Designing an antibody Fv against a bacterial glutaredoxin domain

A surface that mixes nonpolar side chains with charges and exposed backbone poses a chemical problem: a binder must cover the greasy parts while compensating polar groups for the water they lose. The site considered here, formed by helices and loops of a bacterial glutaredoxin domain-containing protein, is such a surface.

Target sequence: MNKKVEIYSKSNCTYCDMAMKFFDSKNISYQVYKADDPIVFSEMLKRNPNARTVPQIFIDDELIGGYTDLIKNFSE

Starting Fv: VH: QITLKESGPTLVKPTQTLTLTCTVSGFSLTSSVVNWIRQPPGKALEWLGVIFFDDNKLYNAAFMSRLTITKDNSKNQVVLTMNNMDPVDTATYYCARSVLLGSALYFDYWGQGTLVTVSS VL: DIQMTQSPSSLSASVGDRVTITCKASQDIDNYLAWYQQKPGKAPKLLIYDADSLDTGVPDRFSGSGYGTDFTFTISSLQPEDIATYFCQQEQSSPPTFGQGTKLEIK

Structure prediction before any mutation:
């Protein structure tokens, strides 16, 4: 199953690394966007205006949330 | 050097509209996130709202009916407007910058604050 | 809204003492917690972010720990310049909310 996975992350972010390792362990490809860049940060907020934390994870353009949301609600 | 400074009236009568200006220096509003936060005497800080570099805004639901945050990037100013002031709105008002630090947005630089007293 | 409850409200200690302040969240906030120092008449200053990470330039006598709902702030050896009110702030959900503060005085 080919899911579109997008992760908004930041340098020195433990939960971002854990989210990436989770997808790596499942052999699921993902795109990383570094919100250290203000343009990327603005894009993240447009997709989730209530975002206050990283990571912000989207699967098939649907907001999953952060790492704990990913682990709690992952059905695969 | 990063600074934020609040300015405006220190005394407002009940029902009047408060307008406060936050003047920033050392960073650009085109790439920054600025908040308004207040502290009533002897009470906890209360977050009022935030304006993002793309003019997207979020307000605390408790205040959103009377609260407007705007900015002028070229003047380095962020403006708080709060309608229908009441004595319970007496507080020190701060503007503060947020940055994505570690895993979340935190308030890394604050203004010194301005005390606004609401009384007749 | 997530309520943040600090303990104690005030405390008096001697120079060199170990000081511990706690902060409890009304629901799980993972590690999205900051500690601020506010000296009398001054703006708040960020000390600790993500529960346990020191901001740049903050002395290492300050530390934080915790995860979920229970968080601890520690000054390992109190200095005279540490007279301040200390407060926590959660960033897990909007609106961000603050503890009521702990006023720290030197005996």
């Amino acid at each position: 199953m080919n899911k579109k996975v997008e992760i908004y992350s930041k340098s020195n972010c433990t939960y971002c690394d854990m989210a990436m390792k989770f997808f790596d362990s499942k052999n699921i490809s993902y795109q990383v966007y570094k919100a250290d860049d203000p343009i990327v940060f603005s894009e993240m907020l447009k997709r989730n205006p209530n975002a206050r934390t990283v990571p912000q994870i989207f699967i098939d353009d649907e907001l999953i949330g952060g790492y704990t949301d990913l682990i709690k609600n992952f059905s695969e | 050097q990063i600074t934020l400074k609040e300015s405006g009236p220190t005394l407002v009568k009940p029902t009047q509209t408060l307008t406060l200006t936050c003047t920033v220096s050392g960073f650009s509003l085109t790439s920054s996130v600025v908040n308004w936060i207040r502290q009533p005497p002897g009470k906890a800080l209360e977050w009022l709202g935030v304006i993002f570099f793309d003019d997207n805004k979020l307000y605390n639901a408790a205040f959103m009916s009377r609260l407007t945050i705007t900015k002028d990037n070229s003047k380095n100013q962020v403006v708080l407007t709060m309608n229908n002031m009441d004595p319970v709105d007496t507080a020190t008002y701060y503007c503060a910058r947020s940055v994505l630090l570690g895993s979340a947005l935190y308030f890394d630089y604050w203004g010194q604050g301005t005390l606004v007293t609401v009384s007749s | 809204d997530i309520q943040m409850t600090q303990s104690p409200s005030s405390l008096s200690a001697s120079v060199g003492d170990r000081v511990t302040i706690t902060c409890k969240a009304s629901q799980d906030i993972d590690n999205y917690l900051a500690w601020y120092q506010q000296k009398p008449g001054k703006a708040p200053k960020l000390l600790i972010y993500d529960a346990d990470s020191l901001d740049t330039g903050v002395p290492d006598r300050f530390s934080g720990s915790g995860y979920g709902t229970d968080f601890t702030f520690t000054i390992s050896s109190l200095q005279p310049e540490d007279i301040a009110t200390y407060f926590c702030q959660q960033e897990q959900s909007s609106p961000p909310t603050f503890g009521q503060g702990t006023k720290l005085e030197i005996k």

All structures here are modeled, so every effect on binding is a prediction rather than a measurement. Numbering is sequential along each chain. Binder residues are labeled heavy or light, and unlabeled residues belong to the target. Each round modifies the best design so far, called the template.

According to the prediction, light Glu91 to Leu makes the binder worse at holding the target. The substitution removes a charge from CDR-L3, but neither the starting design nor the variant docks reliably, so contacts cannot explain the loss.

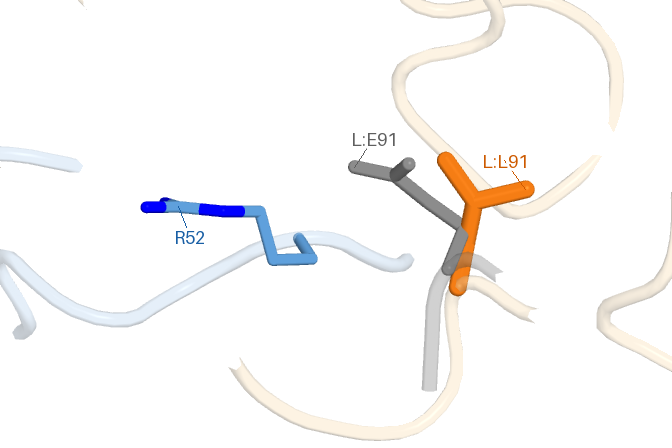
Light Glu91 to Leu with target Arg52, showing the old side chain in gray, the new in orange and the target in blue. Here and below, any dashes link polar atoms that lie close in one sampled model; only those that persist from model to model count as bonds in the text.

Introduced into CDR-L1, light Tyr32 to Glu impairs predicted binding. An aromatic ring gives way to a carboxylate, and the binder's placement stays uncertain.

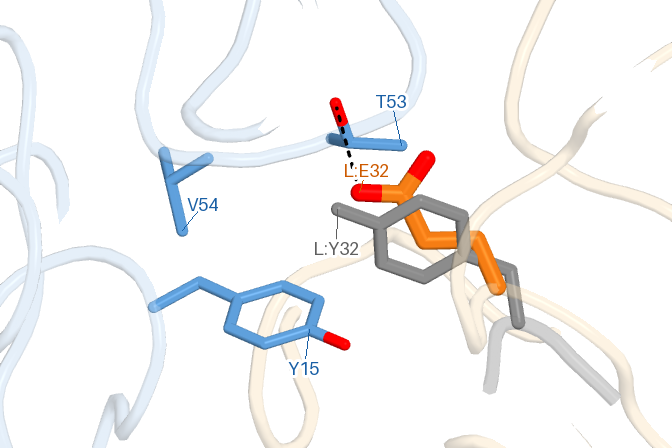
Light Tyr32 to Glu, with target Tyr15, Thr53 and Val54.

When heavy Leu100 to Asp and Leu105 to Gln are modeled together, the complex is destabilized. CDR-H3 loses nonpolar surface, which may matter, although no dependable structure supports that inference.

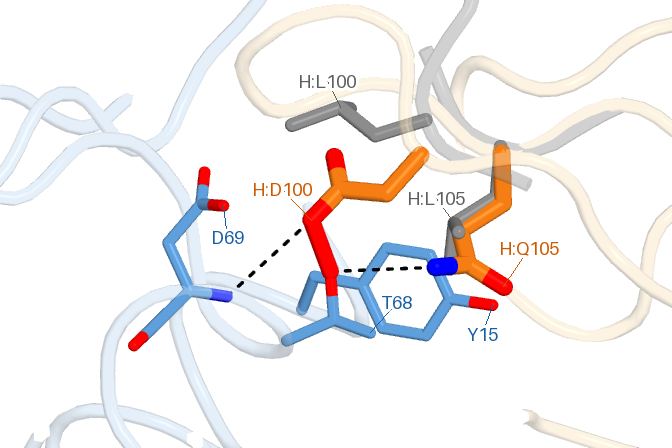
Heavy Leu100 to Asp and Leu105 to Gln, with the old binder laid onto the new pose beside target Tyr15, Thr68 and Asp69.

Heavy Phe53 to Trp is predicted to weaken the binder's hold. The larger CDR-H2 ring brings no settled docking, and the starting design remains the template.

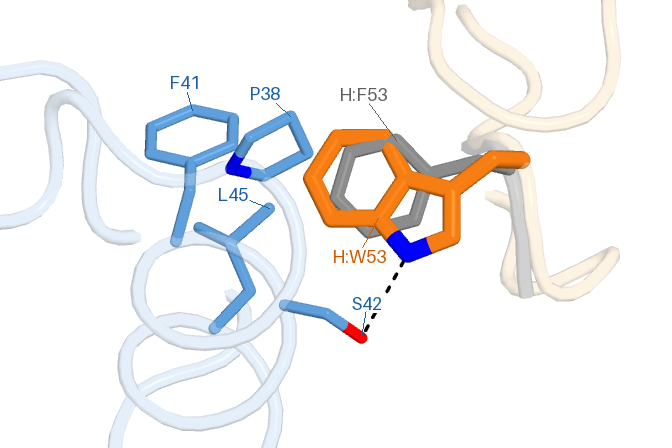
Heavy Phe53 to Trp, with target Pro38, Phe41, Ser42 and Leu45.

Introduced together, heavy Phe52 to His and Tyr106 to Ala improve predicted binding. A defined interface appears, with heavy His52 in CDR-H2 resting against Leu45 and Pro49, while heavy Ala106 in CDR-H3 makes no lasting contact. The smaller imidazole may fit better, or removing the tyrosine may let CDR-H3 settle; the round cannot separate these effects. Both substitutions enter the template.

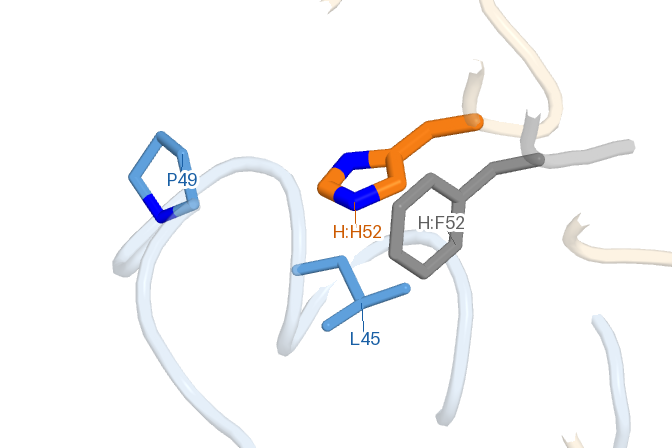
Heavy Phe52 to His, with target Leu45 and Pro49.

When heavy Phe53 to His, heavy Ser103 to Val and light Tyr32 to Arg are modeled, the complex is essentially unaffected. Heavy His53 keeps the contact with Ser42 and adds a hydrogen bond to it, but gives up Phe41 and Leu45. Heavy Val103 retains the backbone hydrogen bond with Val54 and packs against Cys13 and Val54. Light Arg32 still meets Thr53 while reaching Tyr15 and the Val54 backbone, and heavy Asn56 gains Pro49. Gains and losses may cancel, and the template stands.

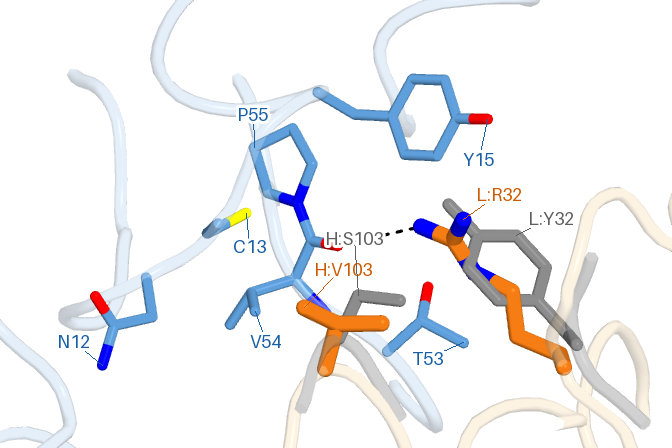
Heavy Ser103 to Val and light Tyr32 to Arg, with target Cys13, Tyr15, Thr53 and Val54.

According to the prediction, light Glu91 to Gly makes the binder far worse at holding the target. The template's glutamate forms a salt bridge with Arg52. Glycine removes the carboxylate and may loosen the loop, and the docking becomes uncertain, suggesting that this residue helps anchor the complex.

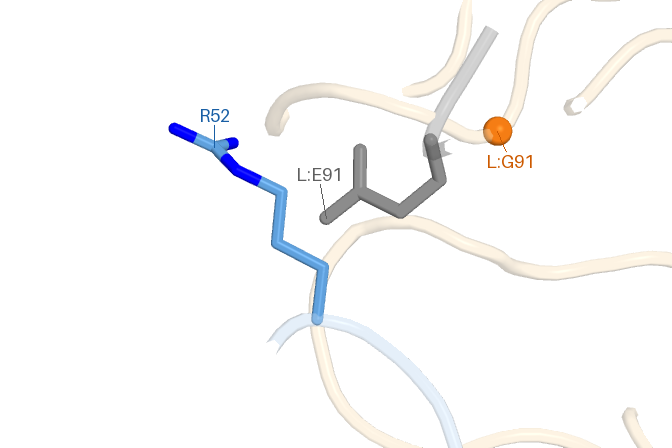
Light Glu91 to Gly, with target Arg52.

Placed in CDR-H3, heavy Gly102 to Arg and Leu105 to His severely impair predicted binding. Heavy Gly102 grazes Lys10 and Val54, while heavy Leu105 lies against Phe41 and Arg52 and hydrogen-bonds to the latter, backbone to backbone. The variant has no reliable placement, perhaps through crowding where the glycine was or loss of the leucine's nonpolar fit.

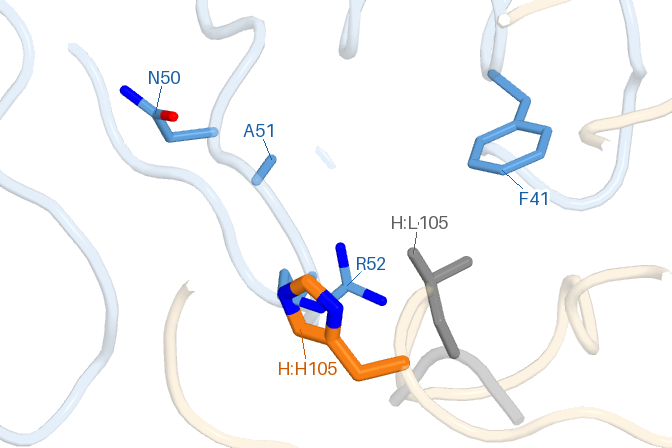
Heavy Leu105 to His, laid onto the earlier design's pose, with target Phe41, Asn50, Ala51 and Arg52.

When light Asn31 to Met, Tyr32 to Phe and Ser93 to Gly are modeled, the complex is stabilized. Light Met31 reaches Tyr15, where the asparagine had no steady partner, and light Phe32 adds Tyr15 while keeping Thr53. Light Gly93, like the serine, only brushes Arg52, and heavy Leu58 loses Pro49. Nonpolar cover for Tyr15 plausibly explains the gain, and all three substitutions are carried forward.

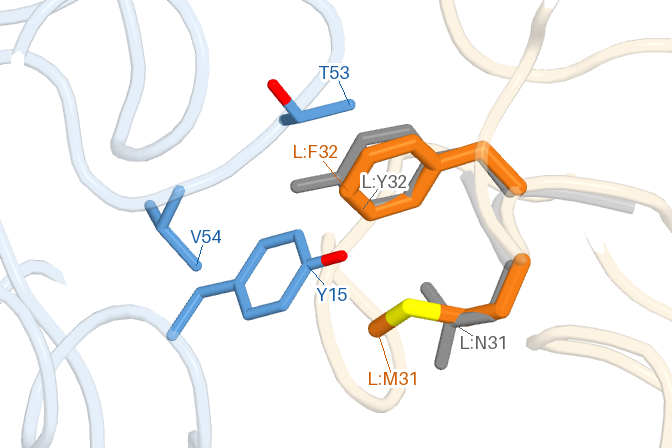
Light Tyr32 to Phe and Asn31 to Met, with target Tyr15, Thr53 and Val54.

Light Asp30 to Leu, with the reversions light Met31 to Asn and Phe32 to Tyr, is predicted to strengthen the hold. Light Leu30 trades a hydrogen bond to Thr68 for packing against Tyr67, and both it and light Asn31 maintain contact with Tyr15. Light Tyr32 leaves Tyr15, keeps Thr53 and hydrogen-bonds to the Val54 backbone. The heavy Gly102 backbone gains a bond to Lys10, and light Glu91 gains packing and its salt bridge with Arg52, while heavy Leu100 loses Val54 and light Tyr67 loses its bond to Tyr15. The leucine may supply nonpolar cover while the restored hydroxyl satisfies exposed backbone. This variant becomes the template.

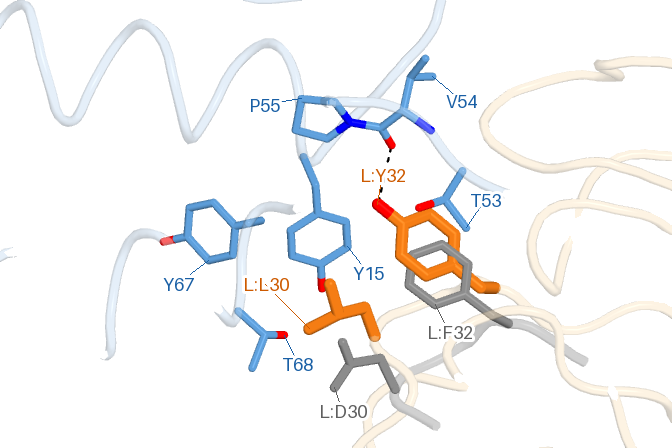
Light Phe32 to Tyr and Asp30 to Leu, with target Tyr15, Thr53, Val54, Tyr67 and Thr68.

Introduced together, heavy Asn35 to Tyr, heavy Ser103 to Ala and light Glu91 to Ser greatly impair predicted binding. Heavy Tyr35 in CDR-H1 loses a marginal contact with Arg52, while heavy Ala103 preserves the backbone bond to Val54. Light Ser91 offers Arg52 a backbone hydrogen bond in place of the salt bridge, a likely cost. Heavy Gly102 also loses Lys10, light Leu30 loses Tyr67 and light Gln92 loses Thr68.

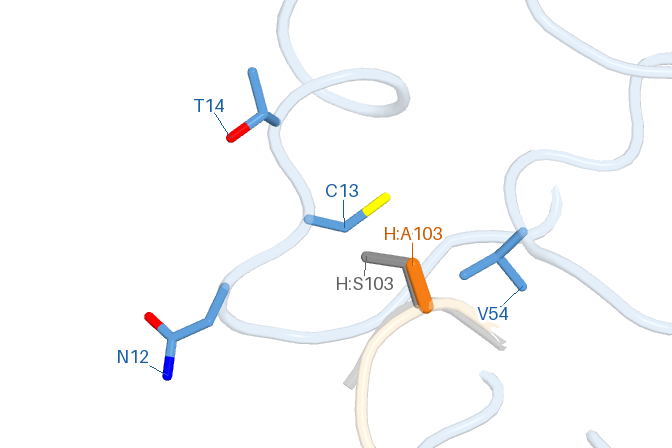
Heavy Ser103 to Ala, with target Asn12, Cys13, Thr14 and Val54.

When light Ser53 to Asn is modeled, the complex is about as stable as before. Neither side chain engages the target steadily from this CDR-L2 position, and the serine stays.

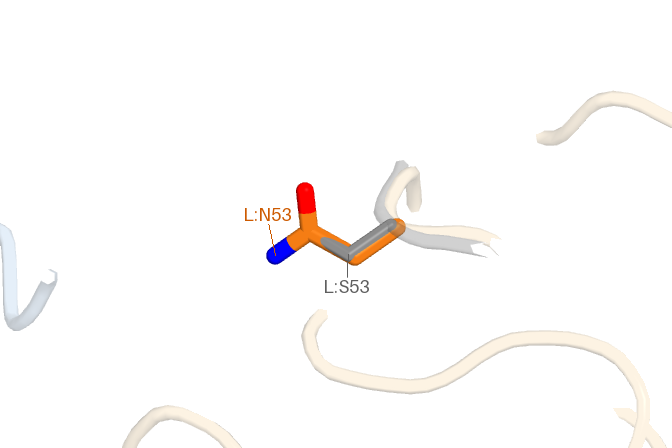
Light Ser53 to Asn, with no target residue close enough to draw.

According to the prediction, heavy Ser103 to Met, heavy Phe107 to Gln and light Glu91 to Gln weaken the hold. Heavy Met103 keeps its backbone bond and adds packing against Cys13, Tyr15 and Val54, light Tyr32 gains Tyr15, and heavy position 107 still only grazes Arg52. However, neutral light Gln91 forfeits the salt bridge, light Leu30 loses Tyr67 and light Gln92 loses Thr68. The extra packing apparently cannot compensate.

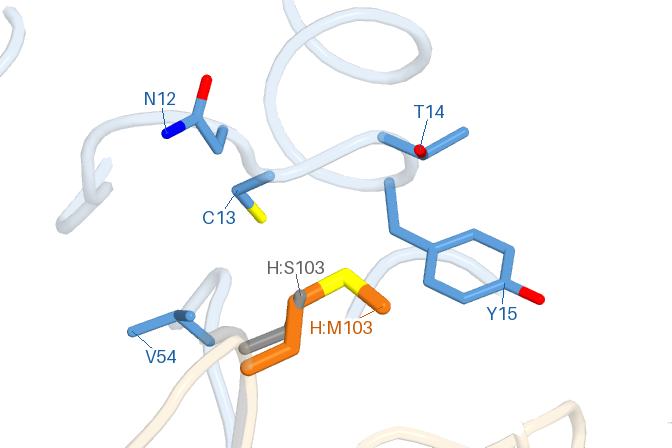
Heavy Ser103 to Met, with target Cys13, Tyr15 and Val54.

Introduced into CDR-H2, heavy Leu58 to Gln improves predicted binding. The leucine packs against Asn50, whereas the glutamine only skims Pro49 and Asn50. Contacts do not explain the gain, although an amide may suit this polar edge better. The substitution joins the template.

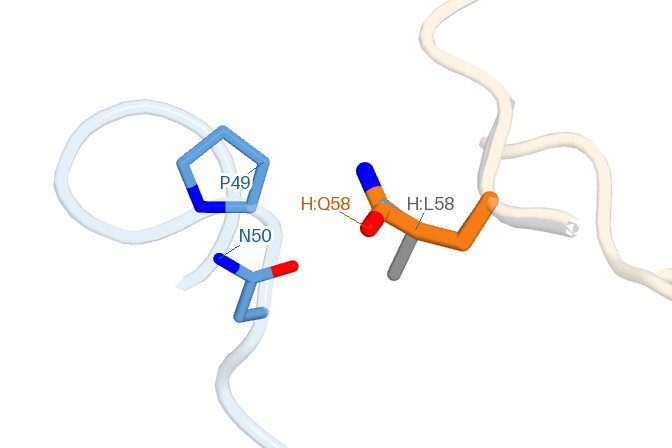
Heavy Leu58 to Gln, with target Pro49 and Asn50.

When heavy Phe53 to Glu, heavy Leu105 to Tyr and light Glu91 to Tyr are modeled, the complex is strongly destabilized. These remove the ring lying against Ser42, Leu45 and Lys46, enlarge the side chain beside Phe41 and Arg52, and eliminate the salt bridge. No dependable docking remains, and no single cause can be isolated.

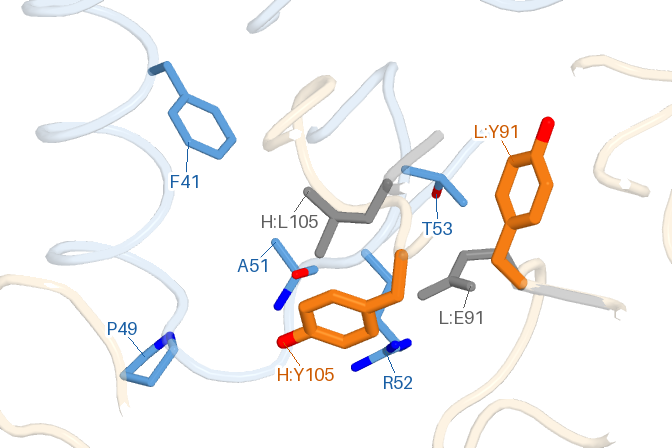
Heavy Leu105 to Tyr and light Glu91 to Tyr, laid onto the earlier design's pose, with target Phe41, Arg52 and Thr53.

Heavy Phe53 to Arg is predicted to make the binder far worse at holding the target. Arginine touches Pro38 and hydrogen-bonds to Ser42 but abandons Leu45 and Lys46, while heavy His52 and heavy Asn56 lose Pro49. This helix face seems to prefer a compact ring to a flexible cation, which Lys46 may also repel.

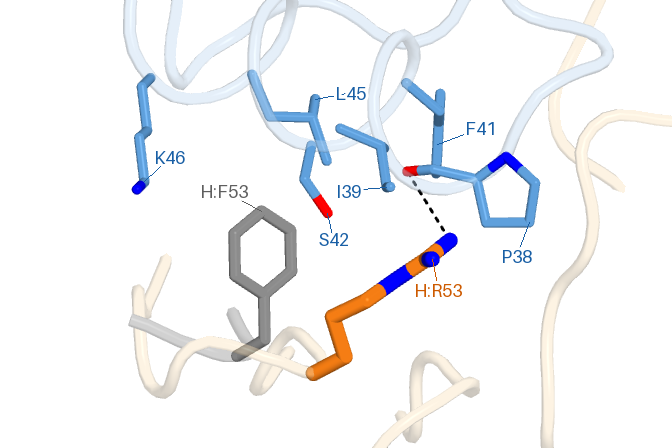
Heavy Phe53 to Arg, with target Pro38, Ser42, Leu45 and Lys46.

Introduced alone, light Glu91 to Lys impairs predicted binding. Lysine cannot form the salt bridge and only brushes Arg52 and Thr53, although heavy Ala104 gains packing against Thr53. The loss is milder than with glycine in an earlier template, so charge is probably not the whole explanation.

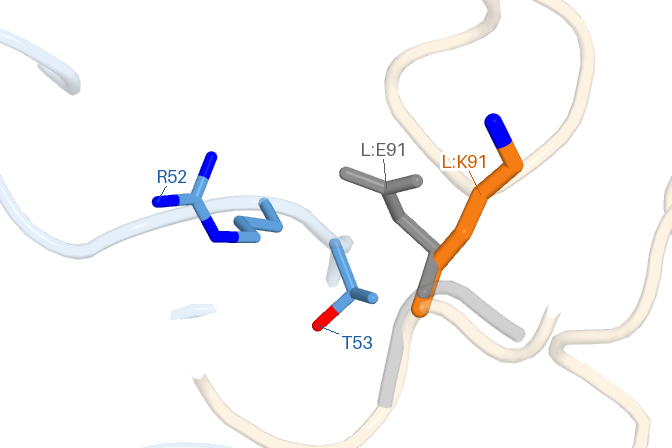
Light Glu91 to Lys, with target Arg52 and Thr53.

When heavy Phe53 to Thr and light Asp50 to His are modeled, the complex is greatly destabilized and its arrangement becomes uncertain. Light Asp50 in CDR-L2 barely reaches Asn12, so losing the ring against Ser42, Leu45 and Lys46 is the likelier cause, though the two are not separated.

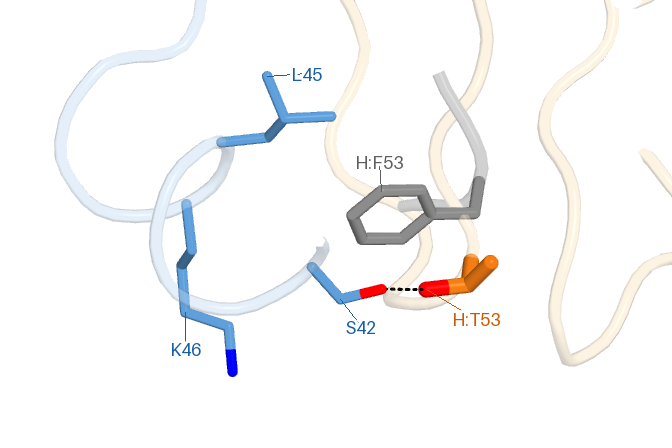
Heavy Phe53 to Thr, with target Ser42, Leu45 and Lys46.

The best design is therefore the template completed by heavy Leu58 to Gln. It differs from the start at heavy His52, heavy Gln58, heavy Ala106, light Leu30 and light Gly93, and is predicted to bind far better, through a confidently modeled interface.

Final Fv: VH: QITLKESGPTLVKPTQTLTLTCTVSGFSLTSSVVNWIRQPPGKALEWLGVIHFDDNKQYNAAFMSRLTITKDNSKNQVVLTMNNMDPVDTATYYCARSVLLGSALAFDYWGQGTLVTVSS VL: DIQMTQSPSSLSASVGDRVTITCKASQDILNYLAWYQQKPGKAPKLLIYDADSLDTGVPDRFSGSGYGTDFTFTISSLQPEDIATYFCQQEQGSPPTFGQGTKLEIK

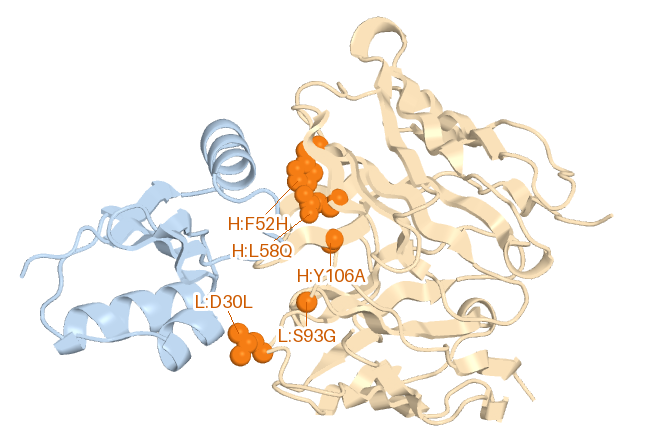
The final complex, with the target in pale blue, the binder in pale orange and side chains that differ from the start as orange spheres.

The predictions favor glutamate at light 91 opposite Arg52, and compact rings at heavy 52 and 53 against the surface around Leu45. In CDR-H3, they favor leucines at heavy 100 and 105 beside Phe41, with backbone hydrogen bonds from heavy 102, 103 and 105 to Lys10, Val54 and Arg52, respectively. In CDR-L1, they favor leucine at light 30 against target Tyr15 and Tyr67, and tyrosine at light 32 bonding to the Val54 backbone. Glutamine is preferred to leucine at heavy 58. Among these preferences, those at light 91, light 32, heavy 53 and heavy 58 draw on single substitutions, while the rest are inferred from combinations. The models argue against replacing the light 91 carboxylate, putting a charge at heavy 53, or adding bulky or polar side chains at heavy 102 and 105.